# Reading a Binder Interface One Substitution at a Time

Start with an aspartate. It sits in an exposed loop of the target, beside a second aspartate, and the starting binder crowds basic side chains around it. The target is a pentapeptide repeat-containing protein from Dysgonomonas; the binder is a small helical protein.

Target sequence: MVIENKIISVLDCSDLEKESLVIKNSFIGKVDLAFTGFKTSSLTITGCVIGELFLHTTWFFQGFILENCTIQKSLDYQMGGHNKKPVIIKNNVFGDFVNFDDCQFDELLIVENNIFCKATNLLIDFHTNESNTFAKTSRINNNIGELSYNKQHYNSIEGGDVKWE

Starting binder sequence: MSKEEYEKRELRHLERFIEYRLEYKKKSKNPKEYDLIFVKKIYELFFGGGYDYSEEFIKKFFKLIFEALKK

A model of the two together, with the target as the first chain:
């Protein structure tokens, strides 16, 4: 289904359970798909302004595309991945911290041409099994901002929040 | 990564999800109904993607779920 030129207050699991969605040139207040696996549906969001995304433990088995969007607040994508099709995050502006803690990308991940205004932990290496895994050679190119923000650095300075100090 | 390493990571994700369940259960308006939703979601997550888990993983998976439901 294609949704275009709309104002969507909340995109949730009920909107995606039955069929794949392509959302274009819209405003989305919040994407809340947390703690859910999508066996048969995929999601594409392109050309949108998004308030925030809560994708904690969201497993897009059939893929996920986020492109040409402005995310006003945060993307929480902890324990994400487990995808069987590509996850593509490109040409976006992220206004707040993008959290990829403990992700497992089982298929191609593309993260290209994004602006991370407040950083992300996508590429932090703990040298343990807690670091993100990338089963395919990922394409992580031409991003502006810090991609390897250390959670430990936070805790020793500010006690938990993303800071640029 | 090897199948053994993959399943080791999957068990750690399961353990984290169980910890998160306890936090959400404390905040739920309907704590007793939460366990049914939790079991359904976690089963659909791990077995919905079609990965062929070993017998050893499946035994540990259900053992951890059963232990979690006692709390």
């Amino acid at each position: 289904m294609v949704i275009e030129n709309k104002i969507i207050s909340v995109l949730d699991c009920s909107d995606l359970e039955k069929e794949s969605l392509v959302i274009k040139n819209s405003f989305i207040g919040k994407v809340d798909l947390a703690f859910t696996g999508f066996k048969t549906s995929s999601l594409t969001i392109t050309g949108c302004v998004i308030g925030e995304l809560f994708l904690h433990t969201t497993w897009f088995f059939q893929g996920f595309i986020l492109e040409n969007c402005t995310i006003q607040k945060s993307l929480d994508y902890q324990m994400g991945g487990h995808n069987k099709k590509p996850v593509i995050i490109k040409n976006n502006v992220f206004g707040d911290f993008v959290n990829f803690d403990d992700c497992q990308f089982d298929e191609l991940l593309i993260v290209e041409n994004n602006i991370f205004c407040k950083a992300t932990n996508l590429l932090i290496d703990f040298h343990t099994n807690e670091s993100n895994t990338f089963a395919k050679t990922s394409r992580i190119n031409n991003n502006i901002g810090e991609l390897s923000y250390n959670k430990q650095h936070y805790n020793s300075i500010e006690g938990g929040d993303v800071k640029w100090e | 990564m090897s199948k053994e390493e993959y399943e080791k990571r999957e068990l750690r994700h399961l353990e984290r999800f169980i910890e998160y369940r306890l936090e959400y259960k404390k905040k739920s308006k309907n704590p007793k109904e939460y366990d049914l939703i939790f079991v359904k979601k976690i089963y659909e997550l791990f077995f919905g993607g079609g990965y062929d888990y070993s017998e050893e993983f499946i035994k540990k998976f259900f053992k951890l779920i059963f232990e979690a439901l006692k709390k």

That aspartate is target D102, and its neighbor is D101. In the starting model, binder R9, R12 and R16 form salt bridges with D102, and H13 hydrogen-bonds to it. Farther along, the target turns greasy: F35, F54, T57 and W59 meet binder F17, Y20, L45 and F46. So the site has a charged end and an aromatic end.

Every structure and every binding effect discussed here is computed; none has been measured. Each round tests substitutions against the baseline, the best design so far. Try to guess each outcome before reading it.

## Round 1: E10V, Y20A, K41L

All three residues touch the target. On helix 1, E10 hydrogen-bonds to H82 and Q104, and Y20 packs against F35. On helix 2, K41 hydrogen-bonds to T36.

The thing to know about this trio is that it is predicted to weaken the interaction with the target, by a large margin. The baseline stays as it is. The model finds no reliable placement for the variant, so its new contacts can't be read. A plausible reason is that two polar side chains and an aromatic one give way to plain aliphatic ones.

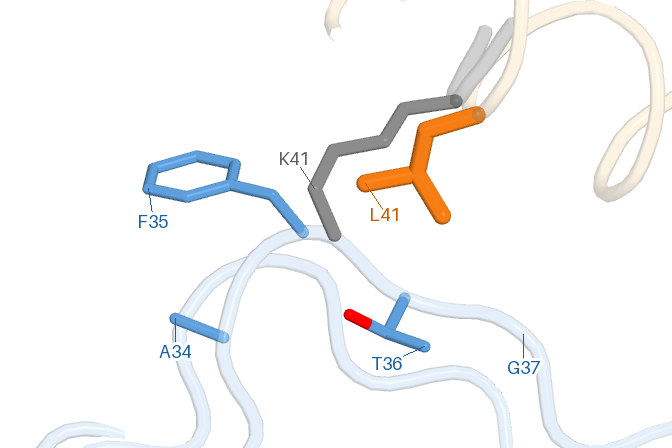
K41L near target A34, F35, T36 and G37, with the old side chain gray, the new one orange, target residues blue, and the variant laid onto the earlier pose. Each close-up shows one of several predicted models, with close polar atoms joined by dashes; the text follows the consensus of the predictions, so the two can differ.

## Round 2: H13Q, R16K, F17Q

These helix 1 residues span the middle of the site. H13 packs on M79 and Q104 and hydrogen-bonds to D102. R16 forms salt bridges with D101 and D102 and packs on M79. F17 packs on F35.

The combined mutation boosts predicted affinity for the target, a plain gain, and all three substitutions join the baseline. Q13 keeps a hydrogen bond to the D102 backbone and adds one to Q104. K16 holds both salt bridges. Q17 now reaches F35, T57 and M79, with a hydrogen bond to T57. Perhaps glutamine at 17 suits a spot where greasy and polar groups mix, though the round can't isolate it.

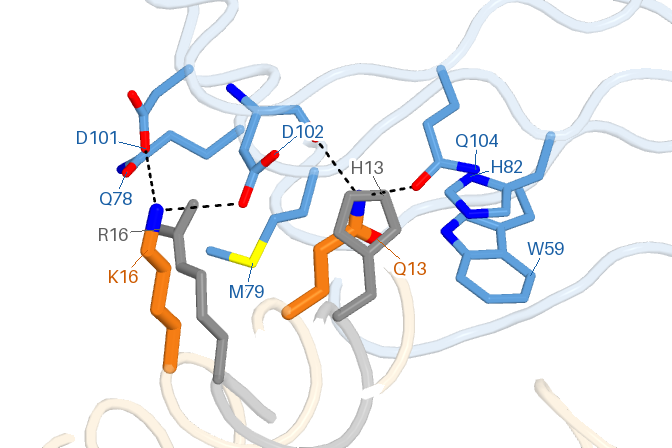
H13Q and R16K beside target M79, H82, D101, D102 and Q104.

## Round 3: Y6E, R12H, G49H

Y6 only grazes H82, Q104 and D106. R12 forms a salt bridge with D102, hydrogen-bonds to N129 and packs on N129 and E130. G49, in a loop, uses its own backbone to hydrogen-bond to K84.

Here's what the trio does to this binder: it lowers predicted affinity sharply, and the baseline holds. E6 makes no lasting contact. H12 turns to E130 and gives up D102, while H49 packs on K39 and F61 without the K84 bond. Losing arginine's firm positive charge beside D102 is a likely contributor.

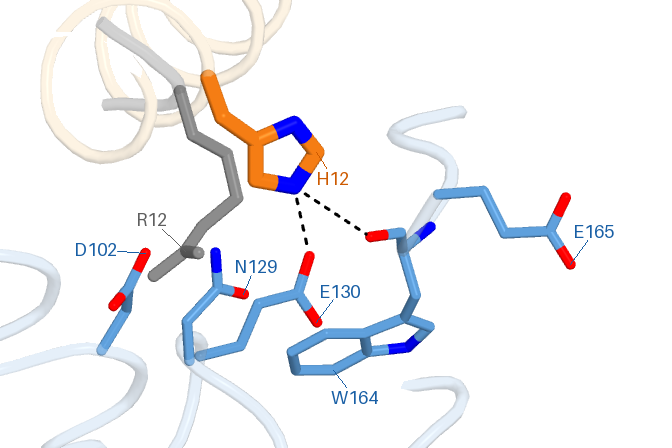
R12H near target D102, N129 and E130.

## Round 4: Y20F, Y24Q, E44D

Y20 packs on H56. Y24 hydrogen-bonds to D32 and packs on A34 and F35. E44, on helix 2, lies at the edge of contact with K39.

Modeling suggests that, upon these substitutions, the binder loses much of its affinity for the target. The baseline is unchanged. No trustworthy pose emerges, so contacts can't settle the cause. Replacing aromatic Y24 with glutamine is one suspect, since it removes a ring that lies against F35.

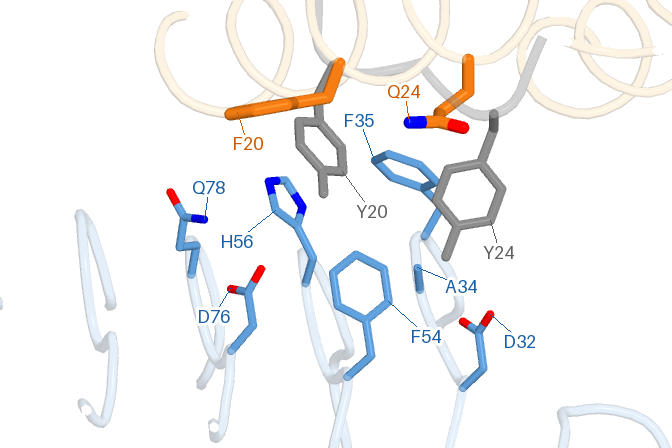
Y20F and Y24Q near target D32, A34, F35, F54 and H56, with the variant laid onto the earlier pose.

## Round 5: Q13N, E19D, L69T

Q13 packs on M79 and D102 and hydrogen-bonds to Q104 and the D102 backbone. E19 and L69 have no steady contact with the target.

The thing to know about this set is that it is predicted to weaken the interaction with the target, plainly rather than drastically. Nothing is carried forward. N13 still packs on M79 and D102, but its hydrogen bonds are gone. K16 also loses its salt bridge with D101. Asparagine is one carbon shorter than glutamine, which may leave its amide out of reach.

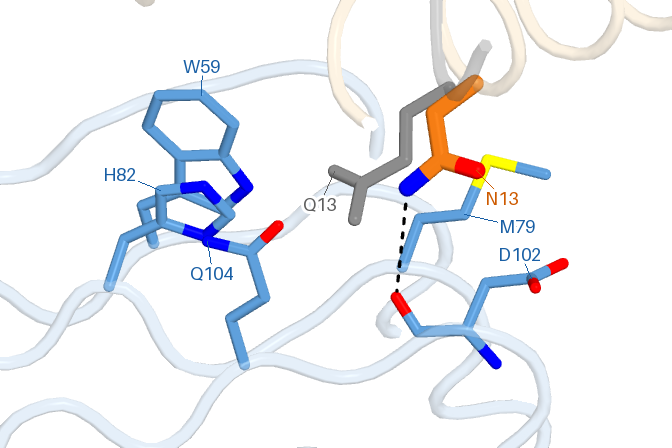
Q13N near target M79, H82, D102 and Q104.

## Round 6: Y20F, E44D, F46Y

Y20F and E44D return, now with F46Y. Y20 packs on H56, E44 grazes K39, and F46 packs on W59.

The combined mutation boosts predicted affinity for the target, again a plain gain, and all three substitutions enter the baseline. F20 now packs on F35, F54, H56 and W164. D44 still only grazes K39, and Y46 stays on W59. Losing the hydroxyl plausibly suits F20 to these mostly aromatic neighbors. Next to round 4, this result makes Y24Q look costly there, although F46Y could also be compensating here.

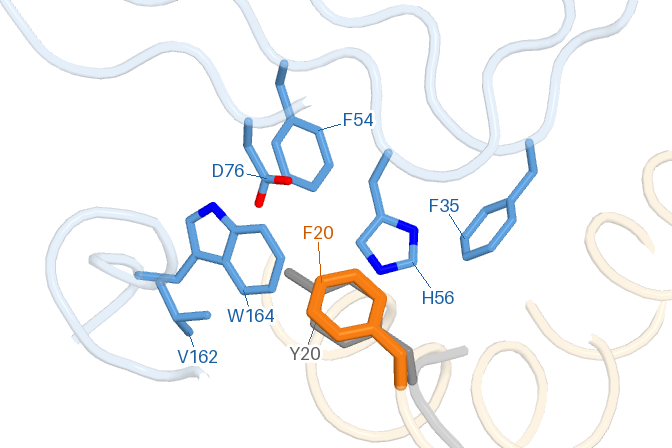
Y20F near target F35, F54, H56 and W164.

## Round 7: Y6K, Q13L, L45H

Y6 skims H82, Q104 and D106. Q13 packs on M79 and D102 and hydrogen-bonds to D102. L45 packs on T36, G37 and W59.

Here's what this set does to the binder: it lowers predicted affinity by a wide margin, so the baseline stands. K6 gains a salt bridge with D106, and H45 hydrogen-bonds to the T57 backbone. But L13 has no hydrogen bonds, the binder shifts, and R9 loses its salt bridge with D102. The new polar contacts apparently don't repay those losses.

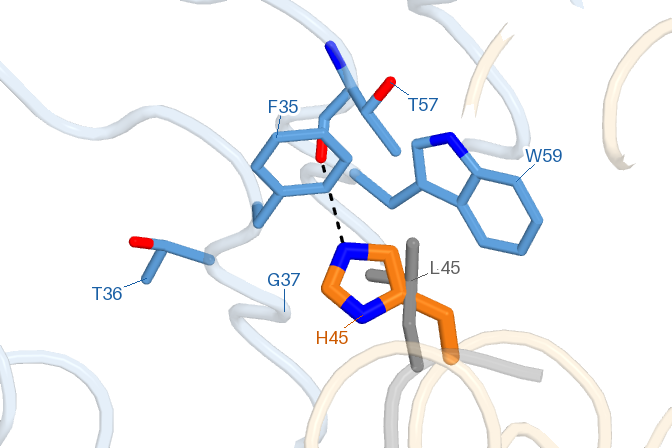
L45H near target F35, T36, G37, T57 and W59.

## Round 8: Y6Q, L22D, E33K

Y6 makes only light contact. L22 on helix 1 and E33 on helix 2 have no steady contact with the target.

Modeling suggests that, upon these substitutions, the binder loses much of its affinity for the target, and none is kept. The binder settles in a different pose, and none of the three new residues holds the target. Direct contacts don't explain the size of the loss. L22D, which swaps a greasy side chain for a charged one, may disturb the binder itself.

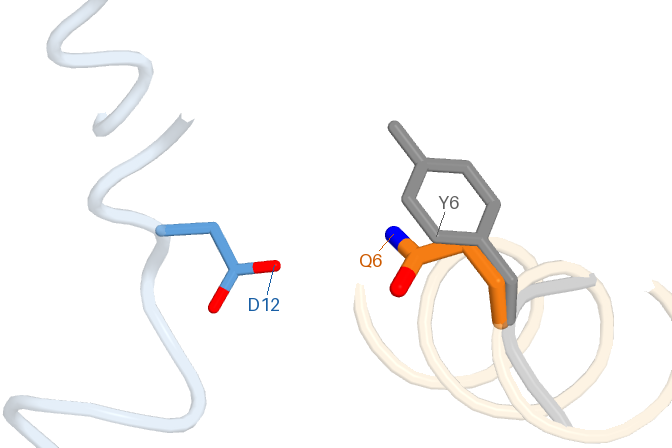
Y6Q near target D12, with the old binder laid onto the new pose.

## Round 9: I42M, D44E, L45F

I42 lightly touches F35, D44 grazes K39, and L45 packs on T36, G37 and W59.

The thing to know about this set is that it is predicted to weaken the interaction with the target greatly. The baseline stays put. Yet M42 packs on F35, and F45 adds F35 and T57 to leucine's contacts. Meanwhile G49 loses its backbone bond to K84. One reading is that the larger side chains crowd this end, so extra contact brings no benefit.

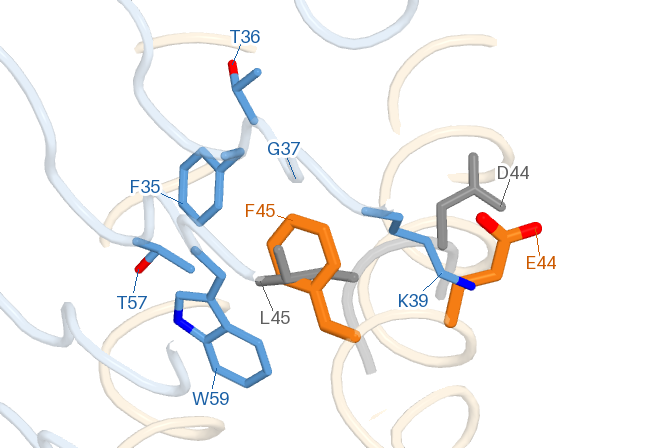
L45F and D44E near target F35, T36, G37, K39, T57 and W59.

## Round 10: F38I, L45N, Y46Q

These helix 2 residues face the aromatic end: F38 packs on F35, L45 on T36, G37 and W59, and Y46 on W59.

The combined mutation badly compromises predicted affinity for the target, and the baseline is kept. I38 loses its hold on F35, and Q46 hardly meets W59. N45 gains a hydrogen bond to the G37 backbone, while Y24 loses its bond to D32. The likely reason is the loss of greasy and aromatic surface where the target offers rings.

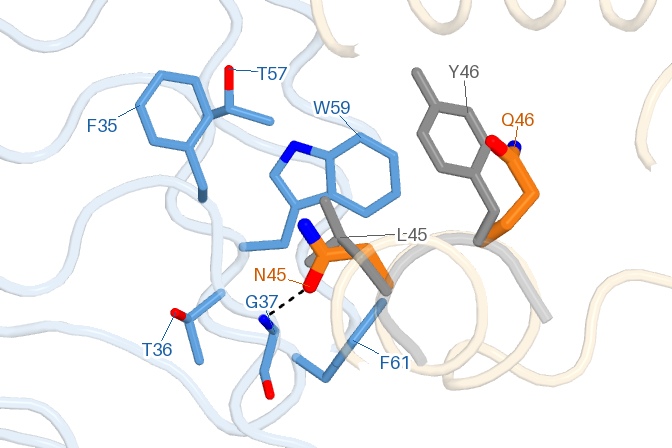
L45N and Y46Q near target F35, T36, G37, T57 and W59.

## Round 11: E10I, K16R, E23D

E10 hydrogen-bonds to H82. K16 packs on M79 and forms salt bridges with D101 and D102. E23 brushes W164.

Here's what this set does to the binder: it lowers predicted affinity substantially, and nothing is adopted. I10 keeps only slight contact with H82 and Q104, and D23 loses touch with W164. R16 makes the same contacts as K16, so they don't show why arginine would be worse. The lost E10 hydrogen bond may matter.

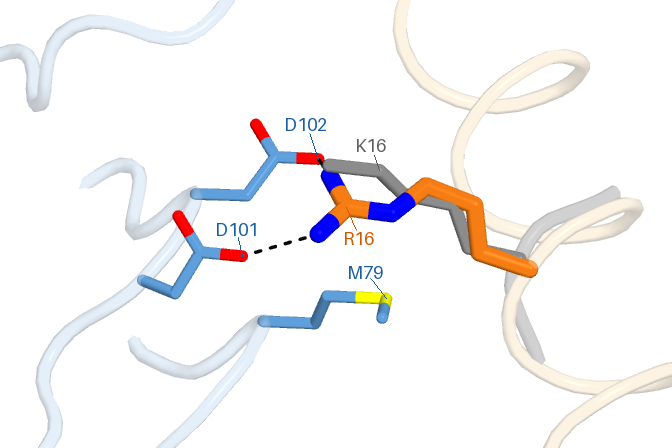
K16R near target M79, D101 and D102.

## Round 12: R9H, E23V, Y46W

R9 forms a salt bridge with D102 and hydrogen-bonds to Q104 and to the backbone of C103, N129 and S131. E23 brushes W164, and Y46 packs on W59.

Modeling suggests that, upon these substitutions, the binder loses much of its affinity for the target. The baseline remains. H9 packs only on N129, V23 has no steady contact, and W46 still packs on W59. The pose shifts, and F20 leaves F35 and F54. Losing arginine's charge and reach is a reasonable explanation.

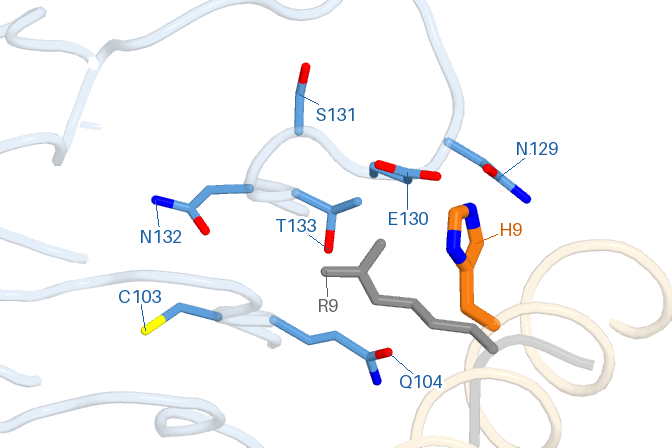
R9H near target C103, Q104, N129, S131 and T133.

## Round 13: R12I, Q13E, F20Y

R12 forms a salt bridge with D102 and holds N129. Q13 hydrogen-bonds to D102, and F20 packs on F35, F54, H56 and W164.

The thing to know about this set is that it is predicted to weaken the interaction with the target severely. The baseline doesn't change. I12 has no lasting contact, E13 turns to H82, and Y20 packs only on H56. R9 also loses its salt bridge. Removing a positive charge and adding a negative one near D102 probably hurts.

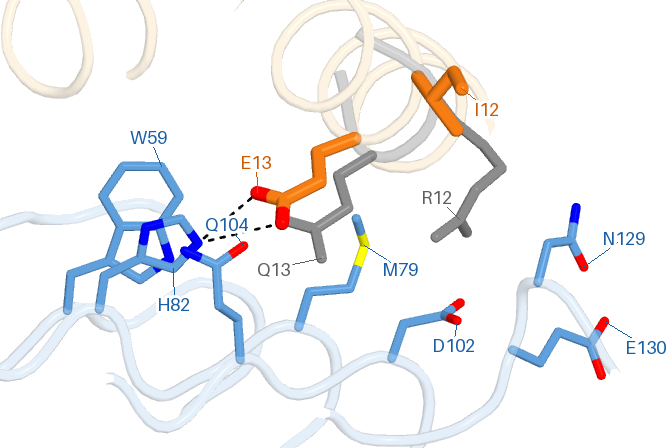
Q13E and R12I near target M79, H82, D102, Q104, N129 and E130.

## Round 14: Y24A, I42A, L45M

Y24 hydrogen-bonds to D32 and packs on D32, A34, F35 and F54. I42 lightly touches F35, and L45 packs on T36, G37 and W59.

The combined mutation compromises predicted affinity for the target, a plain loss, and the baseline stands. The binder shifts. A24 packs on W59, A42 touches nothing steadily, and M45 moves to D32, F35 and F54. Alanine lacks both the ring and the hydroxyl of Y24, a likely part of the cost.

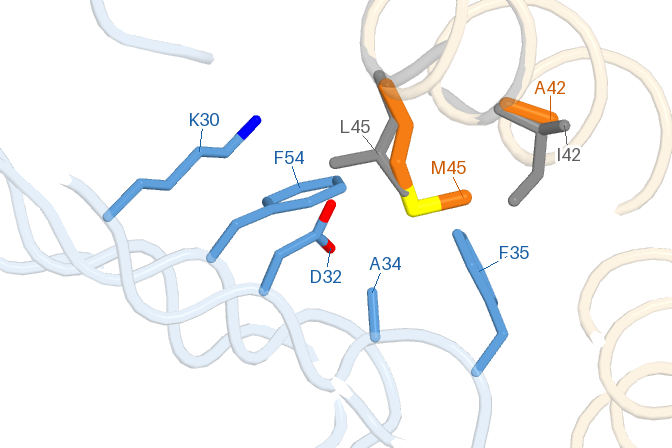
L45M and I42A near target K30, D32, A34, F35 and F54, with the old binder laid onto the new pose.

## Round 15: M1L, E10Y, G50L

M1 has no steady contact, E10 hydrogen-bonds to H82, and G50 grazes K84.

Here's what this set does to the binder: it lowers predicted affinity by a large amount, so the baseline is retained. Y10 packs on H82 without the hydrogen bond, and L50 loses K84. G49 loses its backbone bond to K84 as well. Bulky leucine beside G49 may disturb that loop.

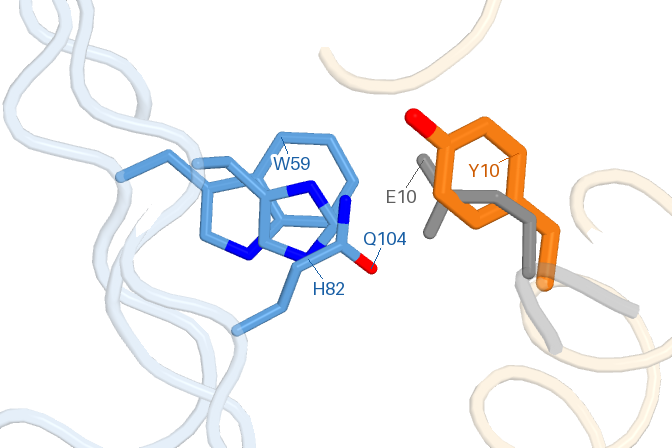
E10Y near target W59, H82 and Q104.

## Round 16: M1G, R9N, Q13K

M1 touches nothing steadily. R9 holds D102, Q104 and the neighboring backbone, while Q13 packs on M79 and hydrogen-bonds to D102.

Modeling suggests that, upon these substitutions, the binder loses much of its affinity for the target, and the baseline is unchanged. N9 packs only on N129. K13 packs on D102 but forms no salt bridge there. The binder shifts, and E10 and Y24 lose their hydrogen bonds. Asparagine's lack of charge and length at 9 is the likeliest weakness.

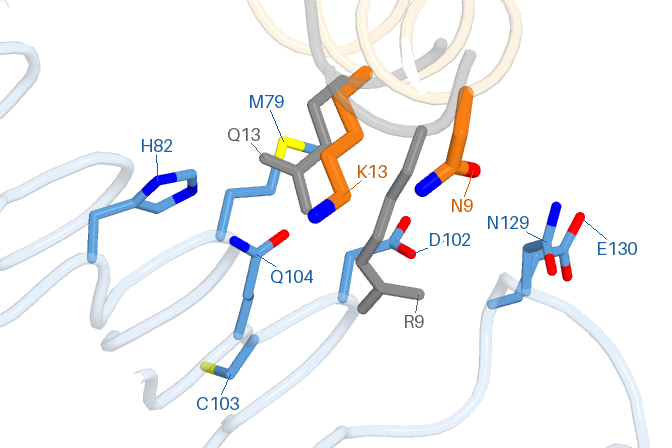
R9N and Q13K near target M79, H82, D102, C103, Q104, N129 and E130.

## The Design That Stands

The best design is the one from round 6. It carries H13Q, R16K, F17Q, Y20F, E44D and F46Y, and its predicted gain over the start is large.

Final binder sequence: MSKEEYEKRELRQLEKQIEFRLEYKKKSKNPKEYDLIFVKKIYDLYFGGGYDYSEEFIKKFFKLIFEALKK

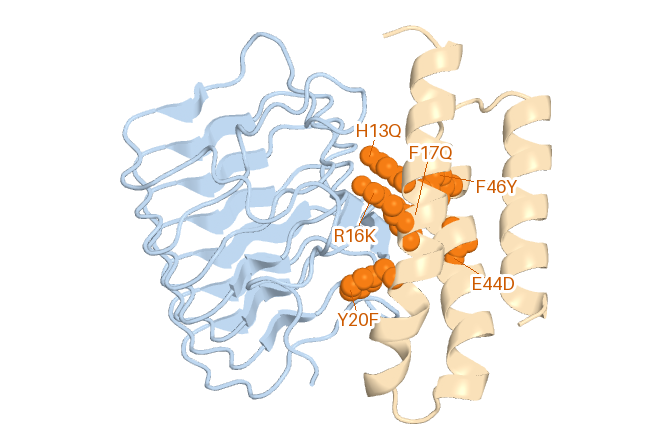
The whole final complex, with the target pale blue, the binder pale orange, and side chains that differ from the start shown as orange spheres.

## What This Target Wants from a Binder

At the charged end, the predictions favor long, positive side chains facing D101 and D102. Keep arginine at 9 and 12: histidine or asparagine at 9, and histidine or isoleucine at 12, all appear in losing sets. At 16, the results lean toward lysine over arginine, though the contacts don't say why. At 13, they favor glutamine, neutral and polar; asparagine, leucine, glutamate and lysine all appear in losing sets. Keep E10 too, since valine, isoleucine and tyrosine fare no better.

At the aromatic end, the predictions favor phenylalanine at 20, tyrosine at 24 and 46, and leucine at 45. Avoid trimming Y24 or making 45 polar or bulkier. Glutamine at 17 belongs to a winning set, but was never tested alone.

Leave G49 free to bond through its backbone to K84. Treat Y6 with care: glutamate, lysine and glutamine all sit in losing sets, though its own contacts are slight.

Nearly every verdict covers several substitutions at once, so these are preferences, not proofs. Single substitutions would be the natural next test. So would binder K27, which was never changed and sits close to target K30, like charge near like.